The target is a pirin C-terminal domain-containing protein from Gammaproteobacteria.

Target sequence: MRKTFEFEVKGHNVKITNSWFSGAKLYVNGDLKDTDKTRVARGDVALLATNLGEAGFLQIKPLSTPFTVEMDAYLVVGNNSEHVYSSHKQLNQ

Starting antibody Fv, numbered sequentially along each chain: VH: EVQLQESGPSLVKPSQTLSLTCSVTGDSITSDDWSWIRKFPGNKLEYMGYIDFDGDTEYHPSLKSRISITRDTSKNQYYLQLNSVTTEDTATYYCASDDKMVWGAGTTVTVSS VL: DIVLTQSPATLSVTPGDSVSLSCRASQSVNFFLHWYQQKSHESPRLLIKYATTRESGIPSRFSGSGSGTDFTLSINSVETEDFGMYFCQQTFLFPYTFGGGTKLEIK

Here is the predicted structure of the unmutated complex.
């Protein structure tokens, strides 16, 4: 199973690719920033992360099920963590 | 409907480089991860390594010093090079799609003087 | 490396018998365990992926069960076309590995 997730945060284009065979990759503005080969993720650990400079620290929390993989992204600035993307939850509450 | 076909020499001398080609039809090689797997006499299978959709590779640790997997996206082909072969490298070599889990027909390579 | 141990090495049966093939992993592979069939002079054919999911076009007499370390491929009412080699493969931890195989043969 292979899935691609794309979003924008603070003017940065973020792409995450996941393959159940070769793992996950995090790209920012087309540049590979991180990789992770964890096979089963519970949604509570940032398995991919990168620094976006003044915009903050981007954290990706993958969630695996037997049928799919989902991604949640958080932007951390100081003591604040903002949920900026979800592939499976609605964020504009 | 993805199909894979191995090609290359059936006989290679010890100390030489084994070079194989996998030709892929019915799908683009940029849409999957692609592996080489070999079956030794006696039915033991070894996963040798893969090239992913970005062209990054991962190799079996026992082969890491002498294996190379590359691709040519314009030809829809990927390749195995195995340096410094010995008779212990005699096997049937398969190419395979990792996400679709489809294998080629296999090609038997004998390493002998 | 994760070792996959298949048993029995050879299973002799009559067409119509129901059989179970075992694959045991040296450490957990979660659900990342796959079953292949290989007949003489043919490429491996995927039967079951991710422990329990039957591949499209595979007859319903084939089923997979288990998770973690203990896995079973079941064939309900073996047909003459089913004789051949059966391999399990794990894709949980690189290097990915295969079991030693079970030969299913006519009695």
């Amino acid at each position: 199973m292979r899935k691609t997730f794309e979003f924008e945060v603070k003017g940065h284009n973020v792409k995450i690719t996941n393959s159940w065979f070769s793992g996950a990759k995090l790209y920012v503005n087309g540049d590979l920033k991180d990789t992770d080969k964890t096979r089963v993720a519970r949604g509570d650990v940032a398995l991919l992360a990168t620094n976006l400079g003044e915009a903050g620290f981007l954290q990706i929390k993958p969630l695996s099920t037997p049928f799919t993989v989902e991604m949640d992204a958080y932007l951390v600035v100081g003591n604040n963590s903002e949920h900026v993307y979800s592939s499976h939850k609605q964020l504009n509450q | 409907e993805v199909q894979l076909q191995e090609s290359g020499p059936s006989l290679v001398k010890p100390s030489q480089t084994l070079s194989l080609t996998c030709s892929v039809t019915g799908d683009s090689i940029t849409s999957d991860d692609w592996s080489w797997i070999r079956k030794f006499p006696g039915n033991k299978l070894e996963y040798m390594g893969y090239i992913d959709f970005d062209g990054d590779t991962e190799y079996h640790p026992s082969l890491k010093s002498r294996i190379s997997i590359t691709r040519d996206t314009s030809k829809n082909q990927y390749y195995l090079q195995l340096n410094s072969v010995t008779t212990e490298d005699t096997a049937t070599y398969y190419c395979a799609s990792d996400d679709k889990m489809v294998w080629g027909a296999g090609t038997t390579v004998t390493v002998s003087s | 490396d994760i070792v996959l141990t298949q048993s029995p090495a050879t299973l002799s049966v009559t067409p119509g018998d129901s059989v179970s093939l075992s694959c045991r992993a040296s450490q957990s592979v979660n659900f990342f365990l796959h079953w292949y069939q290989q007949k003489s002079h043919e490429s491996p054919r995927l039967l079951i992926k991710y422990a329990t999911t039957r591949e499209s076009g595979i007859p319903s007499r084939f089923s997979g069960s288990g998770s973690g370390t203990d896995f079973t491929l079941s064939i309900n009412s073996v047909e003459t076309e089913d004789f051949g080699m059966y391999f399990c493969q794990q894709t949980f931890l690189f290097p990915y590995t295969f079991g030693g195989g079970t030969k299913l043969e006519i009695k």

All structures and binding outcomes here come from computation, and none has been measured.

The VH D33S/F53Q design is predicted to bind less avidly than the starting Fv. In CDR-H1, VH Asp33 hydrogen-bonds to the target's Ser19 and Ser22, while VH Phe53 in CDR-H2 rests against the target's Arg2 and Thr17. Serine gives up charge and reach, and glutamine gives up a flat packing surface. The variant cannot be placed reliably on the target, and either swap could be responsible.

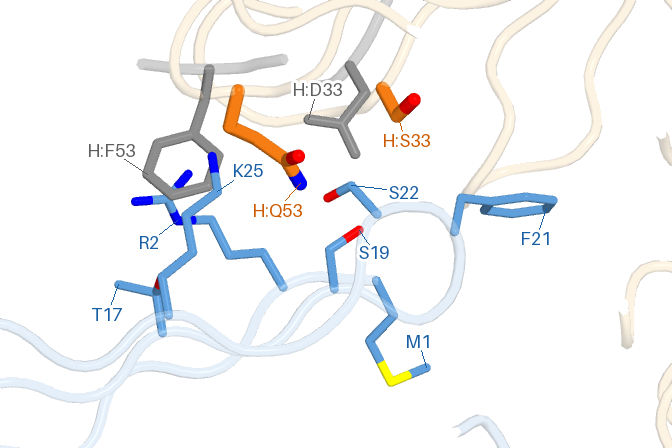
VH D33S/F53Q near target Arg2, Thr17, Ser19 and Ser22, with old side chains in gray, new ones in orange and target residues in blue. Only one of the repeated predictions is pictured each time, with dashes for its possible hydrogen bonds; some don't hold up in repeat predictions, and the text doesn't count them.

VL Y96F raises predicted binding and becomes the current lead. This CDR-L3 tyrosine packs against the target's Phe21 and hydrogen-bonds to that residue's backbone and to target Arg39. Phenylalanine loses the hydrogen bonds but packs against both residues. Perhaps the hydroxyl never repays the cost of shedding its water, so a plain ring suits the spot better.

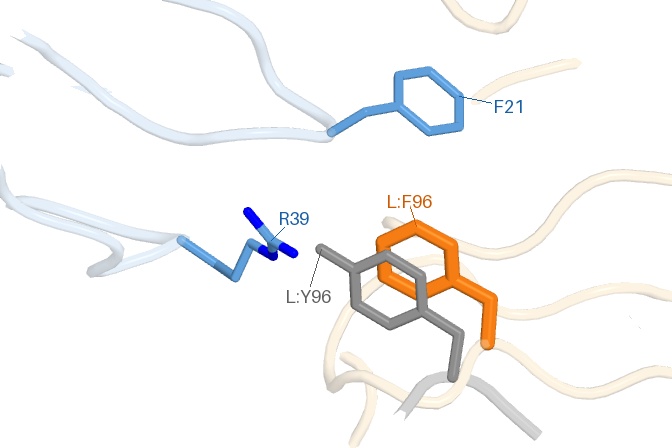
VL Y96F beside target Phe21 and Arg39.

For VH D32S/D33G, the computed verdict is detrimental. VH Asp32 only grazes the target's Arg2, but in the current lead VH Asp33 forms a salt bridge with it, besides bonding to the target serines. No dependable binding mode emerges. Losing the better-connected Asp33 is the likelier cause, though the swaps are not separated.

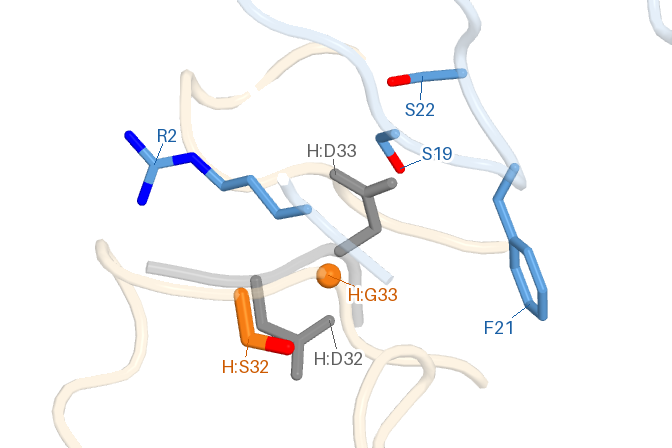
VH D32S/D33G with target Arg2, Ser19 and Ser22.

The design with VH D33I/VL N30Y is expected to bind far less avidly than the current lead. Isoleucine cannot make the aspartate's salt bridge or hydrogen bonds, and tyrosine adds bulk in CDR-L1, where VL Asn30 touches the target's Val40. The modelled complex is too uncertain to show what either new side chain does.

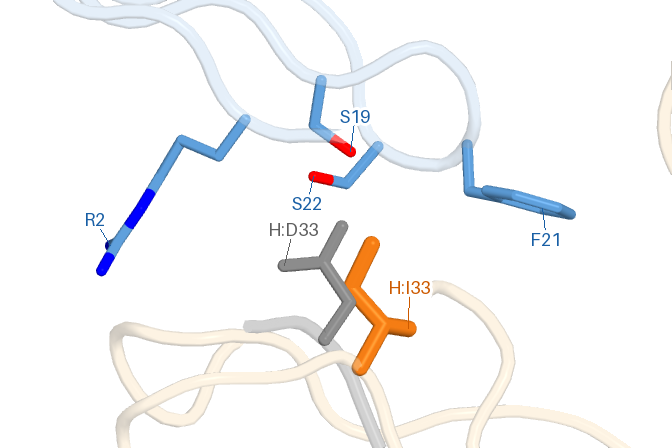
VH D33I among target Arg2, Ser19, Phe21 and Ser22.

VH D54Y sharply lowers predicted binding. This CDR-H2 aspartate forms a salt bridge with the target's Lys25 and a hydrogen bond to its Tyr27. The tyrosine variant has no trustworthy placement, which suggests that a large neutral ring is a poor substitute for a compact carboxylate beside that lysine.

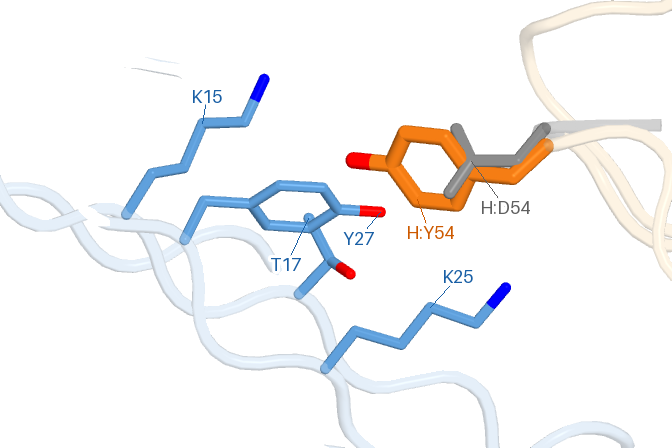
VH D54Y near target Lys25 and Tyr27.

VH D99E comes out as detrimental in the prediction. From CDR-H3, VH Asp99 lies against the target's Met1 and Arg2 and hydrogen-bonds to their backbone. Glutamate keeps the charge but carries it one methylene further out. That may fit poorly in this lead, although the complex is too ill-defined to tell.

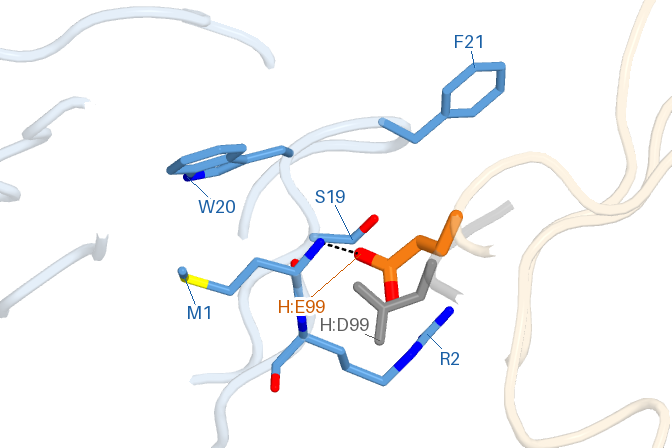
VH D99E beside target Met1 and Arg2.

The VH D33L/Y50M design is predicted to bind much more weakly than the current lead. Leucine removes the polar links from VH Asp33 to the target's Arg2, Ser19 and Ser22. Methionine replaces the CDR-H2 ring that sits against target Ser22 with a flexible chain. Both swaps disturb the same patch, and no convincing complex results.

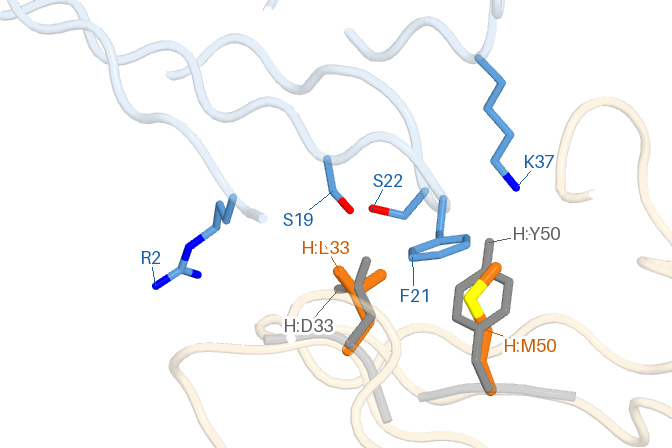
VH D33L/Y50M around target Arg2, Ser19 and Ser22.

VH F53P greatly raises predicted binding and joins VL Y96F in the current lead. The phenylalanine touches the target's Arg2, Thr17 and Lys25, whereas proline touches only Arg2. Elsewhere, VH Tyr50 gains a hydrogen bond to target Lys37. VH Asp99 trades its side-chain bonds to the target backbone for a salt bridge with Arg2 and a backbone-to-backbone bond with Met1. A small, rigid residue may shape CDR-H2 so that the surrounding polar groups seat better.

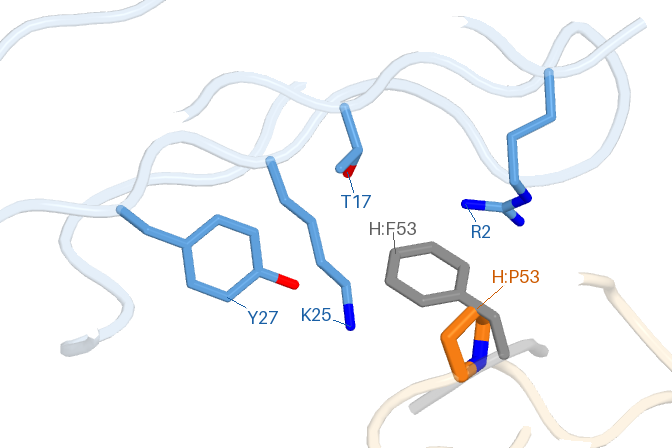
VH F53P with target Arg2, Thr17, Lys25 and Tyr27.

The computed effect of VH D99E/VL N30Y is inconsequential, so the lead stands. Glutamate gives up the aspartate's salt bridge to target Arg2 and its hydrogen bond to Ser19, binding the backbone of Met1 and Arg2 instead. VL Tyr30 meets target Val40 just as the asparagine does. This looks like an even trade, with no new partner for the larger ring.

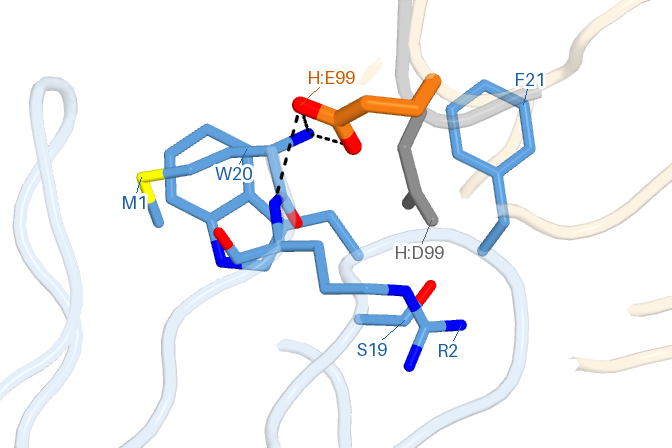
VH D99E near target Met1, Arg2 and Ser19.

The VH D33L design is expected to bind far less avidly than the current lead. Here VH Asp33 engages the target's Arg2, Ser19 and Ser22, including the Ser22 backbone. Leucine is similar in shape but nonpolar, and no reliable complex forms. With the swap isolated, the loss points to a need for the carboxylate itself.

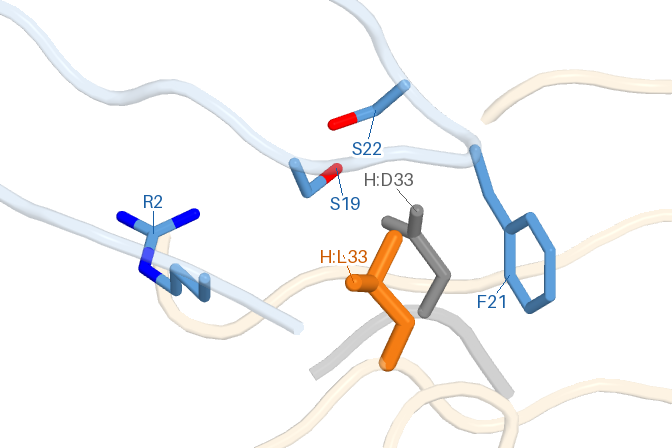
VH D33L facing target Arg2, Ser19 and Ser22.

Together, VH D52S/VL F92W lower predicted binding steeply. VH Asp52 forms a salt bridge with the target's Lys25, which serine scarcely reaches. In CDR-L3, VL Trp92 keeps the phenylalanine's packing and backbone hydrogen bond with target Arg39 and adds contact with Val40. However, VL Asn30 loses target Val40, and VH Tyr50 loses target Lys37. The missing salt bridge is a plausible cause, but the tryptophan may contribute.

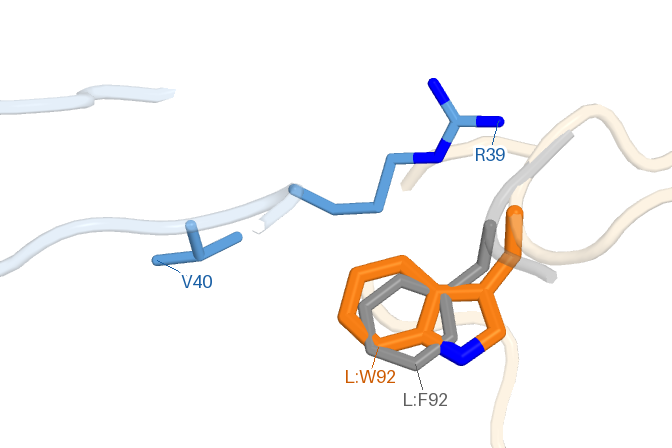
VL F92W beside target Arg39 and Val40.

For VH D33W, the modelled verdict is strongly detrimental. Tryptophan puts a bulky ring where the aspartate bonds to the target's arginine and serines, and the Fv finds no credible placement. Extra surface apparently cannot replace charge here.

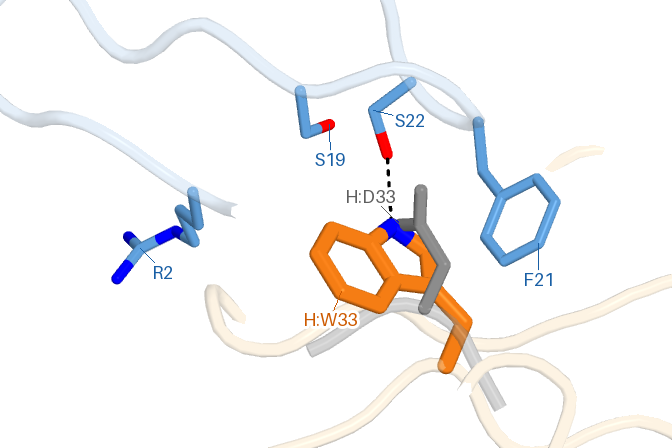
VH D33W among target Arg2, Ser19, Phe21 and Ser22.

The VL F92Q design is predicted to bind less avidly than the current lead. Glutamine keeps both the backbone hydrogen bond and the packing with the target's Arg39, so the contacts alone don't explain the drop. An aromatic face may simply be a better partner for arginine's flat, charged end.

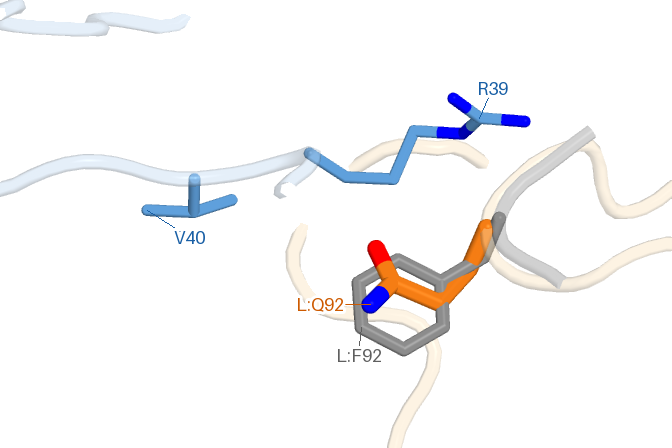
VL F92Q next to target Arg39 and Val40.

VH P53R lowers predicted binding by a wide margin. The proline packs against the target's Arg2, so the swap brings like charges together while freeing the loop backbone. Either effect could matter, and the uncertain complex cannot distinguish them.

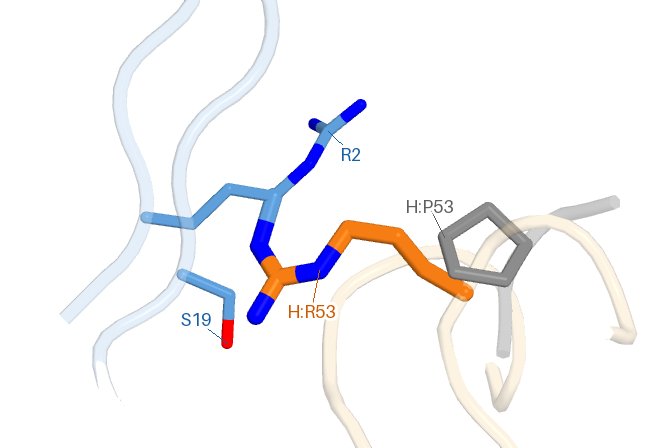
VH P53R near target Arg2 and Ser19.

VH D98G is computed to be detrimental. This CDR-H3 aspartate packs against the target's Phe21, which glycine only brushes. VH Asp33 shifts toward target Phe21 and the backbone of Trp20 and Phe21, losing its Arg2 salt bridge and a hydrogen bond to Ser22. VH Tyr50 also lets go of target Lys37. A side chain at VH 98 seems to help hold this region in register.

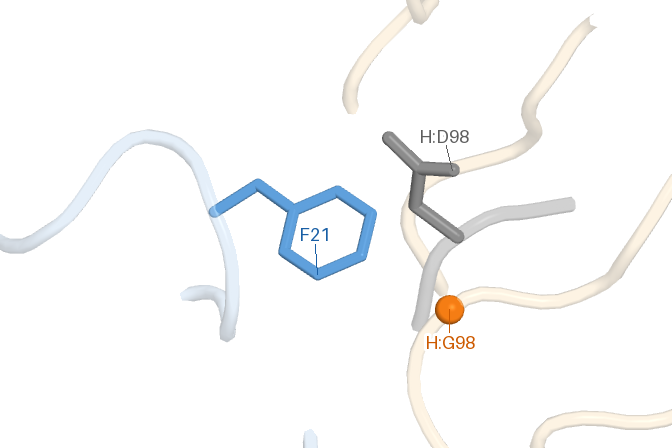
VH D98G beside target Phe21.

The design with VH D98N/VL F31W is expected to bind more avidly and becomes the current lead. Asparagine preserves the packing against target Phe21 without the charge. In CDR-L1, VL Phe31 touches the target's Trp20, Thr65 and Pro66, and tryptophan extends that coverage to Val40 and Ser64. VH Asp99 loses its backbone bond to target Met1. Broader packing could explain the gain, but so could removing a charge beside an aromatic ring, and neither swap is tested alone.

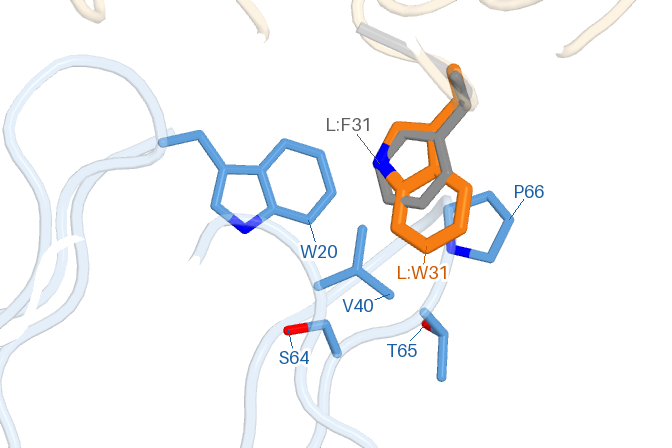
VL F31W against target Trp20, Val40, Ser64, Thr65 and Pro66.

On this lead, VH D99E keeps predicted binding steady and is not carried forward. Glutamate again exchanges the links to the target's Arg2 and Ser19 side chains for hydrogen bonds to the Met1 and Arg2 backbone. Its earlier penalty therefore seems to depend on the surrounding residues.

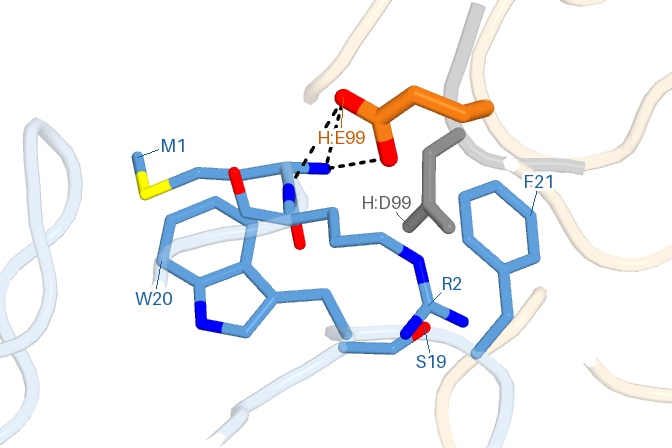
VH D99E with target Met1, Arg2 and Ser19.

The best design overall carries VH F53P/D98N and VL F31W/Y96F. It is predicted to bind far better than the start, with a confidently modelled interface.

Final sequence: VH: EVQLQESGPSLVKPSQTLSLTCSVTGDSITSDDWSWIRKFPGNKLEYMGYIDPDGDTEYHPSLKSRISITRDTSKNQYYLQLNSVTTEDTATYYCASNDKMVWGAGTTVTVSS VL: DIVLTQSPATLSVTPGDSVSLSCRASQSVNWFLHWYQQKSHESPRLLIKYATTRESGIPSRFSGSGSGTDFTLSINSVETEDFGMYFCQQTFLFPFTFGGGTKLEIK

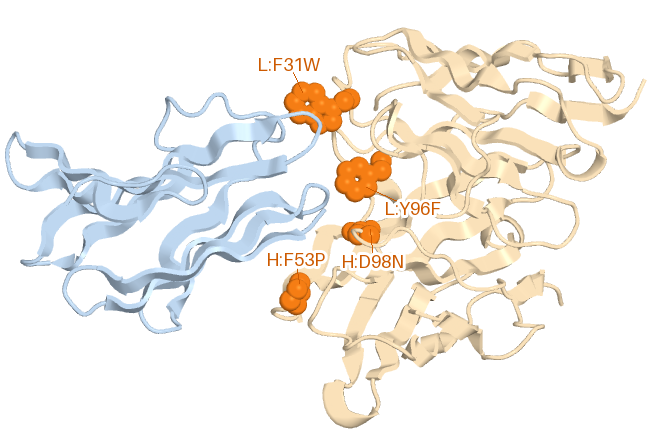
The whole final complex, with the target in pale blue, the binder in pale orange and the side chains that differ from the start as orange spheres.

Against this target, the predictions favor short acidic side chains on VH. VH Asp33 serves the target's Arg2, Ser19 and Ser22, and every design replacing it fares worse. VH Asp52, Asp54 and Asp56 gather around target Lys25, and VH Glu58 pairs with target Lys37, though VH 56 and 58 are untested. At VH 99, aspartate is the safer choice and glutamate at best matches it. Proline is preferred at VH 53, and VH 98 benefits from a side chain, such as asparagine, that reaches target Phe21.

On VL, the predictions favor aromatic packing: phenylalanine at 96 against target Phe21, phenylalanine at 92 along target Arg39 and, more tentatively, tryptophan at 31 over target Trp20 and Pro66. They argue against hydrophobic replacements for VH Asp33, tyrosine at VH 54, arginine at VH 53, glycine at VH 98 and glutamine at VL 92.